Biochemist: Our target is an sce7725 family protein from *Burkholderia pseudomallei*, and the binder is a 74-residue minibinder. Here are both starting sequences.

Target: MYYPYLYARRGEVLAFRDVVNQLKADGTVIPVLEPVSSNISSLRLALDAAKKAAQPAYVVINPFLGKFKDVDDATKAWMIDAVSIVKSNPFVRPTFIAGQNETLPQLRAFVKAWGGREAGVTCPLR

Starting binder: MKIKKRENVSRLIGEDEEGEGLSVEEIRELAVAHLLFVLKLVKTGKTELLDPEIDPKDPEDRERFFRKVREVLQ

Predicted starting complex, target first:
């Protein structure tokens, strides 16, 4: 199983939509999407396309780069929407990124919330 | 699922590519090429080539990568 790693900006999520059916036809390539923008609209459309194609995607749900360096109304709203998307789309695999500020209690909360379904854990490559 | 080994993870476009002057469409084209490149290398068993080893900020590197992708996809 191989994992192209993409930041979930407009360009990258459009690219995922462009090729989702080809990824599904193969089945050995599963993208990892790390959000860096609080704009949920483009991501939601891409994940809807993944659902229609039955293509899995790992989506980081505790992002910390780009806009997510700030904790504000927009990033809090994004988090609520992301949880809703994961609950309503079985092809979205919620993913925990072990970044600079993540703690063991945060990882335990993630496992408690999502451990009953296909989920992921990743590390920053920086 | 576990994403632990670098050889199973492929990155090309960094988190700061829009700050490097690439348009949304240029990023989209590069990401499509990246996804199809990984897909073809996996299907052909050439997974030792998953890292394209290019600077996506360099127009000549991007053009060389697009050419390589077209060759692989034939």
């Amino acid at each position: 199983m191989y994992y192209p790693y993409l930041y979930a900006r407009r360009g990258e999520v459009l690219a995922f939509r462009d090729v989702v059916n080809q990824l599904k036809a193969d089945g050995t390539v599963i993208p990892v999407l790390e959000p860096v923008s609080s704009n949920i609209s483009s991501l939601r459309l891409a994940l809807d396309a993944a659902k229609k194609a039955a293509q899995p995607a790992y989506v980081v749900i505790n992002p910390f780069l780009g806009k997510f360096k700030d904790v504000d109304d927009a990033t809090k709203a994004w988090m609520i929407d992301a949880v809703s998307i994961v609950k309503s789309n079985p092809f979205v695999r919620p993913t925990f990124i072990a970044g600079q500020n993540e703690t063991l209690p945060q990882l335990r909360a993630f496992v408690k919330a999502w451990g009953g379904r296909e989920a992921g854990v990743t590390c920053p490559l920086r | 699922m576990k994403i632990k080994k670098r050889e199973n993870v492929s990155r090309l476009i960094g988190e700061d590519e829009e700050g490097e002057g690439l348009s949304v469409e240029e990023i989209r084209e590069l990401a499509v090429a990246h996804l199809l490149f990984v897909l073809k290398l996996v299907k052909t068993g050439k997974t030792e080539l998953l890292d394209p080893e290019i600077d996506p900020k360099d127009p000549e590197d991007r053009e060389r990568f697009f050419r390589k992708v077209r060759e692989v996809l034939q």

How does this design sit?

Structural biologist: It makes two kinds of contact. The binder's N-terminal strand and the loop after it run beside the target's strands. There, binder N8 and S10 share backbone hydrogen bonds with target Y3 and Y5, and binder R11 hydrogen-bonds to target Y7. The binder's second helix lies against the target's helical stretch from R10 to L23, with L35 touching P4, L6, A15 and V19. Bear in mind that the structures are models and every binding effect we discuss comes from a computed interface score, not from an experiment.

Biochemist: Round one is R28Y, in that second helix. A charged side chain becomes an aromatic one. What happens?

Structural biologist: The predicted affinity hardly moves, so R28 stays in the working design. R28 touches target G11, L14 and A15 and forms a salt bridge with D18. Y28 keeps those three neighbors and replaces the salt bridge with a hydrogen bond to D18. One polar link probably makes up for the other.

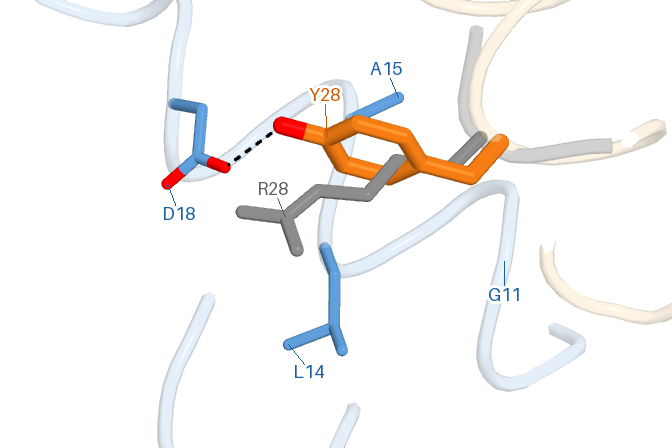
Close-up of R28Y, with the old side chain in gray, the new one in orange and target residues G11, L14, A15 and D18 in blue. Each close-up shows one of several predicted models, with close polar atoms joined by dashes; the text follows the consensus of the predictions, so the two can differ.

Biochemist: Next is K2Q, near the start of the N-terminal strand. The positive charge goes, but the side chain stays polar.

Structural biologist: In silico, the two versions are level, and K2 is retained. K2 only grazes target Y3 and V121, and Q2 only grazes V121. With so little contact at stake, the charge probably counts for little here.

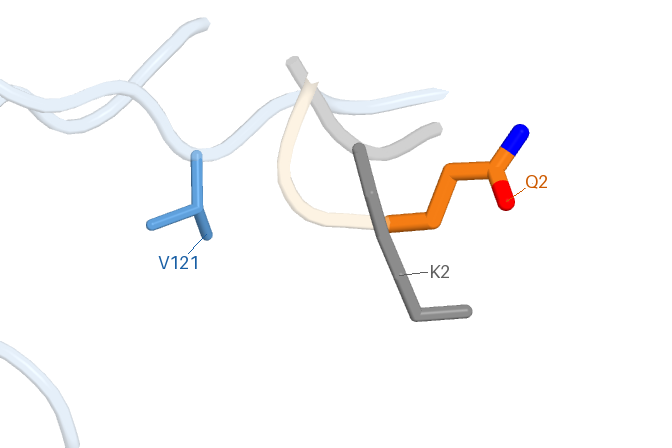
Close-up of K2Q beside target residue V121.

Biochemist: E15L now, in the loop before the first helix. An acidic side chain becomes a greasy one.

Structural biologist: The modelled interface scores about the same, so E15 remains. E15 rests against target Y7 and L65, and its backbone hydrogen-bonds to R9. L15 has only slight contact with Y7, R9 and E12, and the backbone bonds from positions 14 and 15 to R9 disappear. The contacts alone would suggest a loss, so they don't explain the tie.

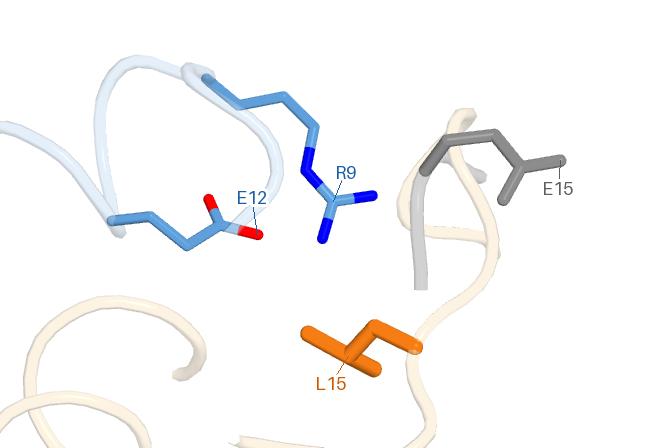
Close-up of E15L, with the old binder laid onto the new pose and target residues R9 and E12 shown.

Biochemist: On to L35A, in the middle of the second helix. It stays nonpolar but becomes much smaller.

Structural biologist: The modelled interface deteriorates sharply, and L35 stays. L35 fills space against target P4, L6, A15 and V19. With A35, the prediction no longer settles on a trustworthy arrangement, so its contacts can't be read. Alanine is probably too small to replace the lost hydrophobic contact.

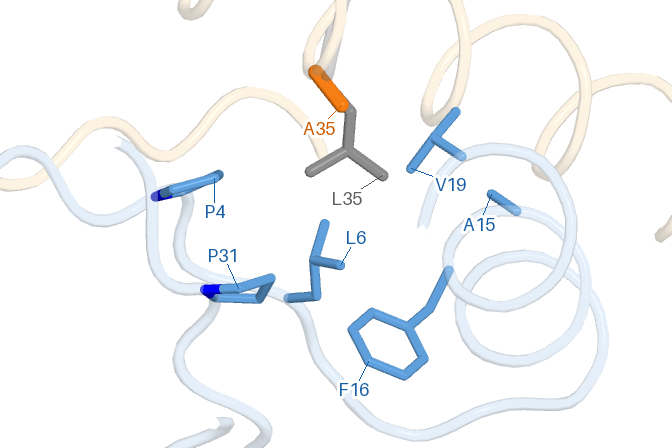
Close-up of L35A with target residues P4, L6, A15, F16, V19 and P31.

Biochemist: L50I comes next, in the loop near the far end of the interface. The two side chains are the same size but branch differently.

Structural biologist: This one outperforms the working design in silico, so I50 is carried forward. Both L50 and I50 touch target Y2, while N8 loses its side contact with Y3. Nothing in that list accounts for the gain. All we can say is that a nonpolar residue beside this tyrosine is kept, and that the isoleucine form is predicted to be better.

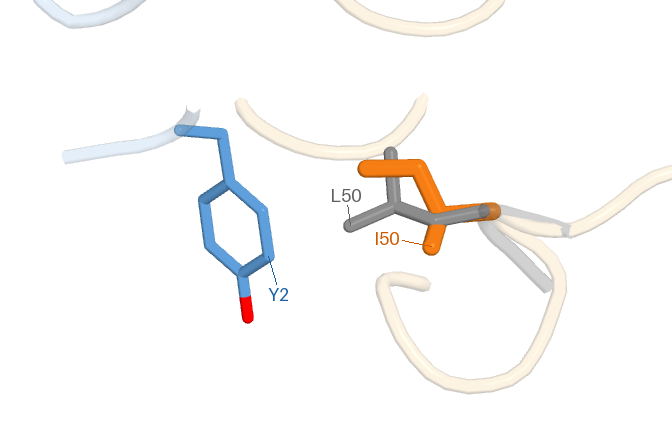
Close-up of L50I beside target residue Y2.

Biochemist: With L50I in place, we return to position 35 for L35K: a long side chain again, but a charged one.

Structural biologist: Predicted affinity falls a long way, and L35 is kept. Its neighbors P4, L6, A15 and V19 are all nonpolar. K35 gives no dependable pose, so we can't say what it touches. Lysine has length, so size alone isn't enough; its charge probably suits these neighbors badly.

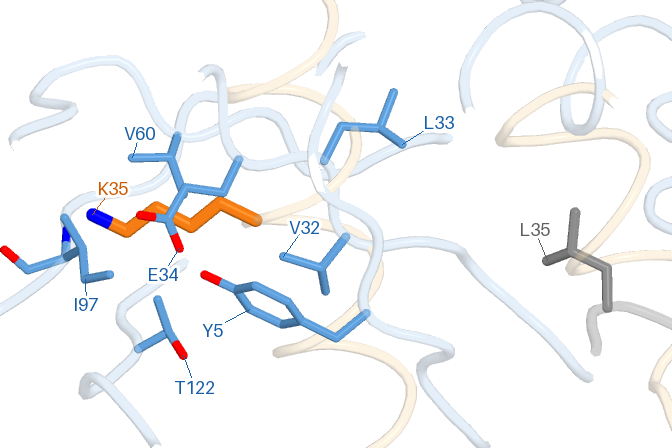
Close-up of L35K, with the variant laid onto the earlier design's pose and target residues Y5, V32, L33, E34, V60, I97 and T122 shown.

Biochemist: N8Y, in the loop that follows the first strand. A small polar side chain becomes a bulky aromatic one.

Structural biologist: It underperforms by a wide margin in silico, and N8 stays. The N8 side chain hydrogen-bonds to the backbone of target M1 and touches Y2, while its backbone pairs with Y3. Y8 turns up against Y5 and L125 instead. The backbone bonds from N8 to Y3 and from S10 to Y3 and Y5 are all gone. The tyrosine is probably too bulky for the loop to keep its place.

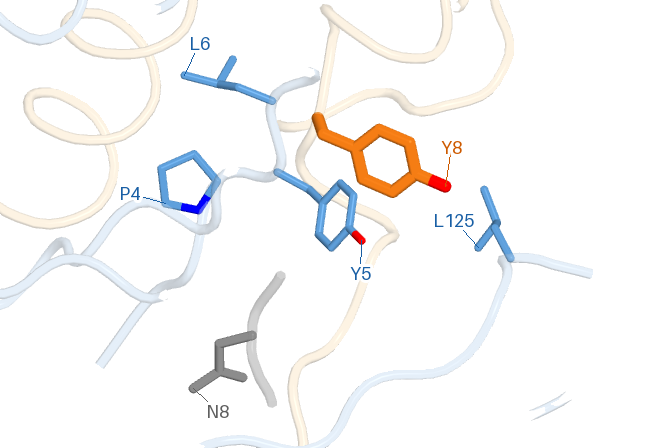
Close-up of N8Y, with the old binder laid onto the new pose and target residues P4, Y5, L6 and L125 shown.

Biochemist: K4I, in the N-terminal strand, trades a positive charge for a branched hydrophobic side chain.

Structural biologist: The modelled interface improves, and I4 joins I50 in the working design. K4 touches target Y58 and has backbone bonds with A119 and V121. I4 keeps Y58 and the V121 bond, and adds contact with Y3 and V32. A nonpolar side chain likely suits these aromatic and aliphatic neighbors better than a charged one.

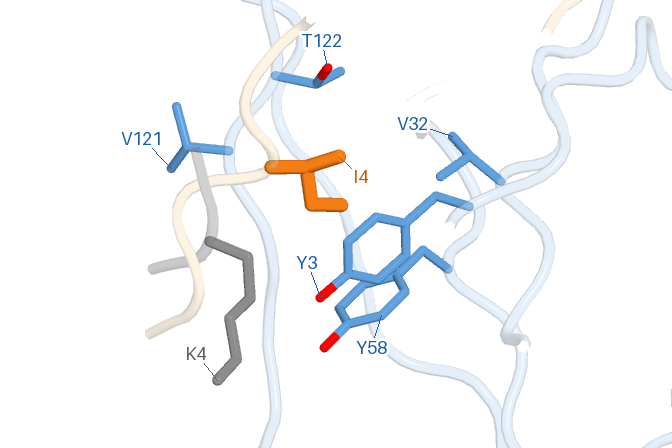
Close-up of K4I, with the old binder laid onto the new pose and target residues Y3, V32, Y58, V121 and T122 shown.

Biochemist: Then R11S, in the loop alongside the target's strands. A long cationic side chain becomes a short polar one.

Structural biologist: Predicted affinity is far lower, so R11 holds its place. R11 lies along target Y5, Y7 and L125 and hydrogen-bonds to Y7. S11 still meets Y5 and L125 but loses Y7 altogether, probably because it is too short. The backbone bonds from G14 and E15 to R9 vanish as well.

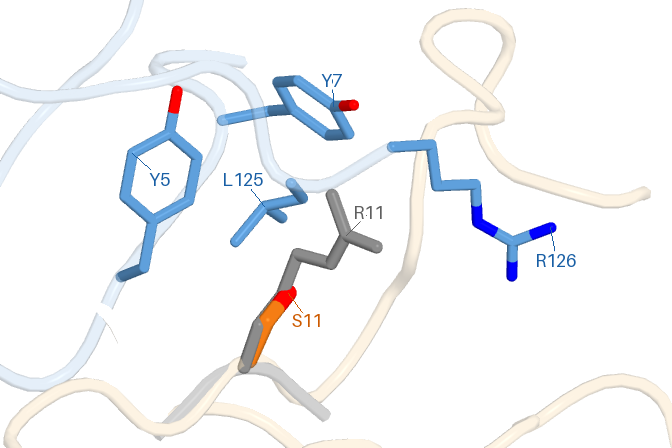
Close-up of R11S with target residues Y5, Y7, L125 and R126.

Biochemist: E18I moves us to the first helix, where an acid becomes a hydrophobic residue.

Structural biologist: There is no real change in the computed ranking, and E18 remains. E18 just brushes target R9, while I18 makes fuller contact with it. That brings no predicted benefit, perhaps because a nonpolar side chain has little to offer a charged arginine.

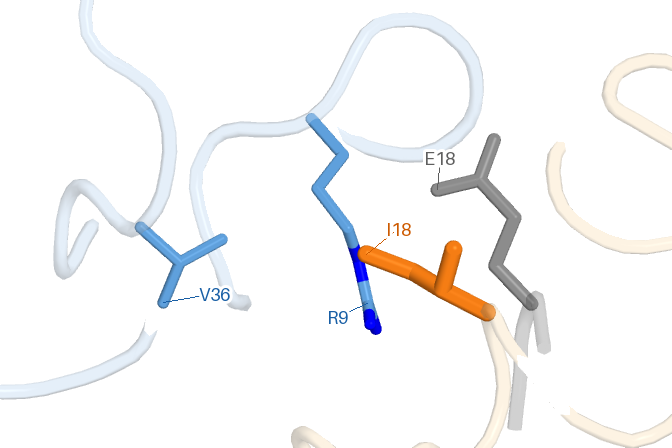
Close-up of E18I with target residues R9 and V36.

Biochemist: The same position again, this time as E18A, which removes most of the side chain.

Structural biologist: Again the prediction is a draw, with E18 kept. A18 brushes R9 much as E18 does. Further along, binder L39 and K43 lose contact with target D26, without a visible cost. Acidic, bulky and small residues all score alike here, so this position probably contributes little.

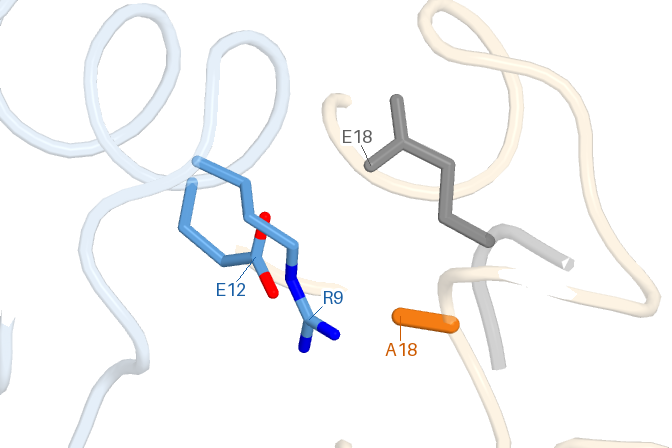
Close-up of E18A with target residues R9 and E12.

Biochemist: E7K reverses a charge, in the loop just before N8.

Structural biologist: The modelled interface holds level, and E7 stays. E7 has only a slight touch on target Y2, and K7 has no lasting contact with the target at all. A charge reversal probably matters little where the side chain has no close partner.

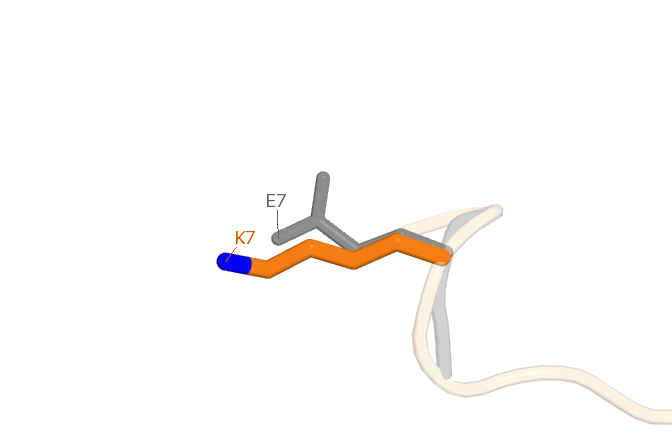
Close-up of E7K, with no target residue near enough to be drawn.

Biochemist: Now L35A once more, but in a working design that carries both L50I and K4I.

Structural biologist: It underperforms badly here too, and L35 stays. This time the pose can be read: A35 only skims target V19, and the contacts with P4, L6 and A15 are lost. That supports the earlier inference that alanine is too small for this spot.

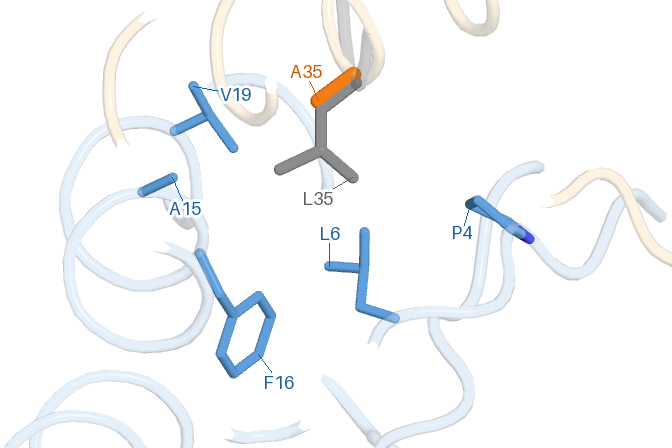
Close-up of L35A in the later working design, with target residues P4, L6, A15, F16 and V19.

Biochemist: Back to position 15 for E15F, which puts a large aromatic ring in that loop.

Structural biologist: The modelled interface deteriorates, and E15 is retained. F15 rests on target R9 but gives up Y7, L65 and the backbone bond to R9. Nearby, R11 loses its contact with Y7, while L12 gains a backbone bond with Y5. The ring's bulk may disturb the loop, though the mixed gains and losses leave that uncertain.

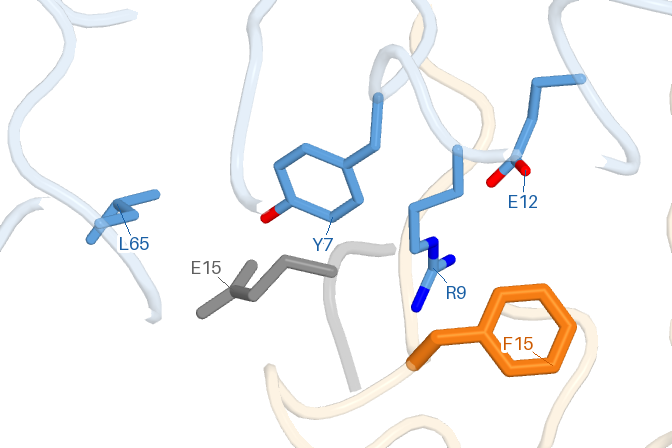
Close-up of E15F with target residues Y7, R9, E12 and L65.

Biochemist: I27N, in the second helix, makes a hydrophobic position polar.

Structural biologist: Predicted affinity drops heavily, so I27 stays. I27 touches target G11 and E12; N27 keeps only E12. New polar links to R9 appear from binder E15 and D16, yet they don't rescue the score. Losing hydrophobic contact is the likely cost.

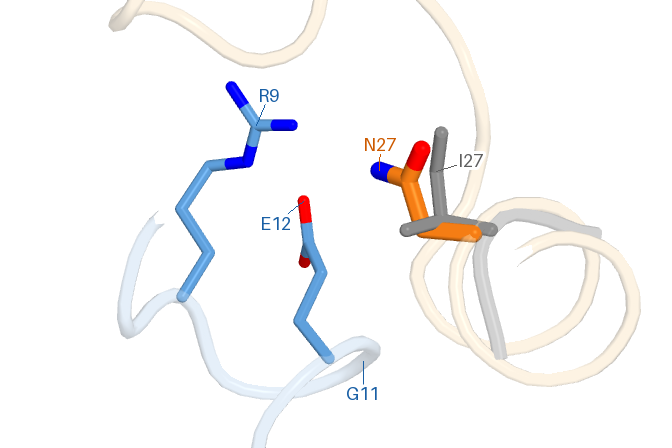
Close-up of I27N with target residues R9, G11 and E12.

Biochemist: V9D places a negative charge in the loop between N8 and S10.

Structural biologist: In silico it falls far behind, and V9 remains. Both V9 and D9 touch target Y5 and L125, so the neighbors are the same but the chemistry isn't. An acid probably fits poorly against them. The backbone bonds from N8 to Y3 and from S10 to Y3 and Y5 are lost too.

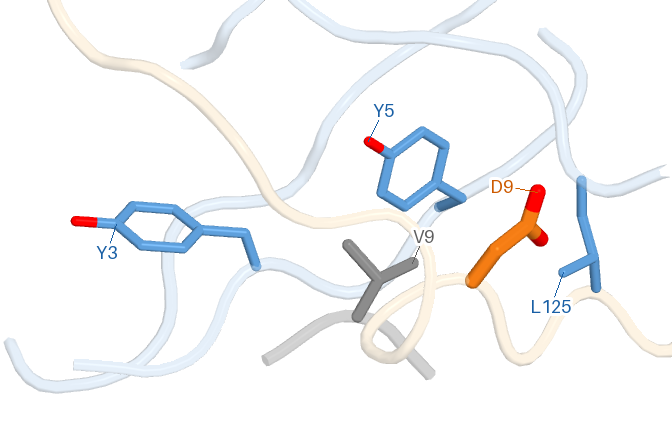
Close-up of V9D with target residues Y3, Y5 and L125.

Biochemist: One more at position 15: E15A, cutting the side chain short.

Structural biologist: The prediction is worse, and E15 stays. A15 merely grazes target R9, losing Y7 and L65, and neither position 14 nor 15 keeps its backbone bond to R9. Yet E15L lost much the same and tied, in the original background. So the contacts don't fully explain this position.

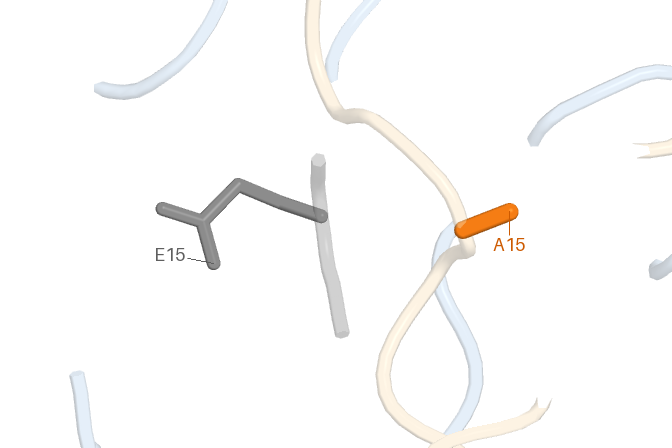
Close-up of E15A, with the old binder laid onto the new pose and no target residue near enough to be drawn.

Biochemist: And I3E, in the N-terminal strand, swapping a hydrophobic residue for an acid.

Structural biologist: The computed result is essentially unchanged, and I3 is kept. In the starting design I3 touches target Y3 and V32, but in the working design I4 covers those two. I3 now only skims V121, as does E3. With so little contact, the new charge probably has little to upset.

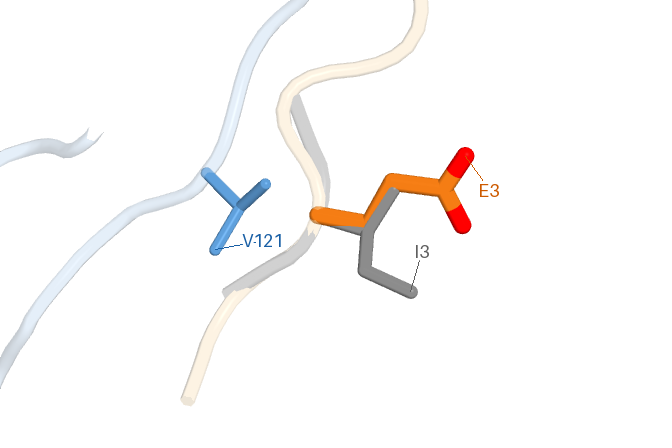
Close-up of I3E beside target residue V121.

Biochemist: So where does that leave us?

Structural biologist: The best design overall is the starting binder with K4I/L50I. Its predicted interface is far better than the original's, and the model is confident in the pose, though whether it really binds is unknown.

Final binder: MKIIKRENVSRLIGEDEEGEGLSVEEIRELAVAHLLFVLKLVKTGKTELIDPEIDPKDPEDRERFFRKVREVLQ

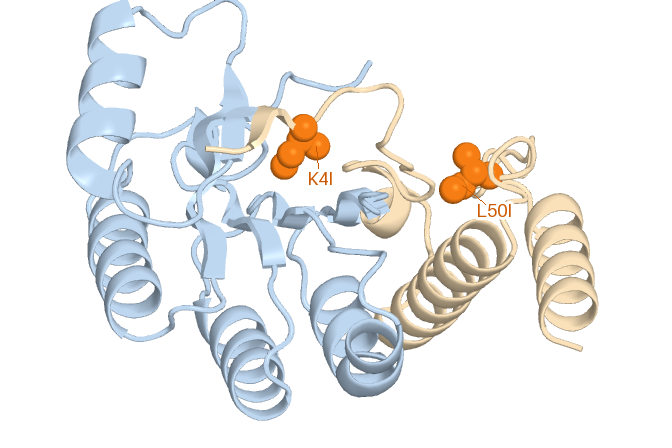
The whole final complex, with the target in pale blue, the binder in pale orange and the side chains that differ from the start as orange spheres.

Biochemist: What does this target want from a binder?

Structural biologist: The predictions favor a hydrophobic helix face against the target's helical stretch. Position 35 needs a large nonpolar side chain to meet P4, L6, A15 and V19: alanine and lysine both fail in the models. Position 27 favors isoleucine over asparagine. At 28, arginine and tyrosine serve equally, and each has a polar link to D18.

Biochemist: And along the strands?

Structural biologist: Keep the loop that pairs with Y3 and Y5. That favors a compact N8 over tyrosine, a nonpolar V9 over aspartate, and a long R11 that reaches Y7, which serine doesn't. Position 4 favors isoleucine beside Y3, V32 and Y58. Position 50 favors isoleucine near Y2, for reasons the contacts don't show.

Biochemist: Which positions leave room to choose?

Structural biologist: Positions 2, 3, 7 and 18 tolerate the swaps we discussed, so they could be altered for other purposes. Position 15 is less clear: glutamate is the safe choice, phenylalanine and alanine are predicted to be worse, and leucine tied only in the original background. Above all, avoid placing charge or polarity where the binder meets nonpolar target residues, and avoid bulk that could push the pairing loop out of place.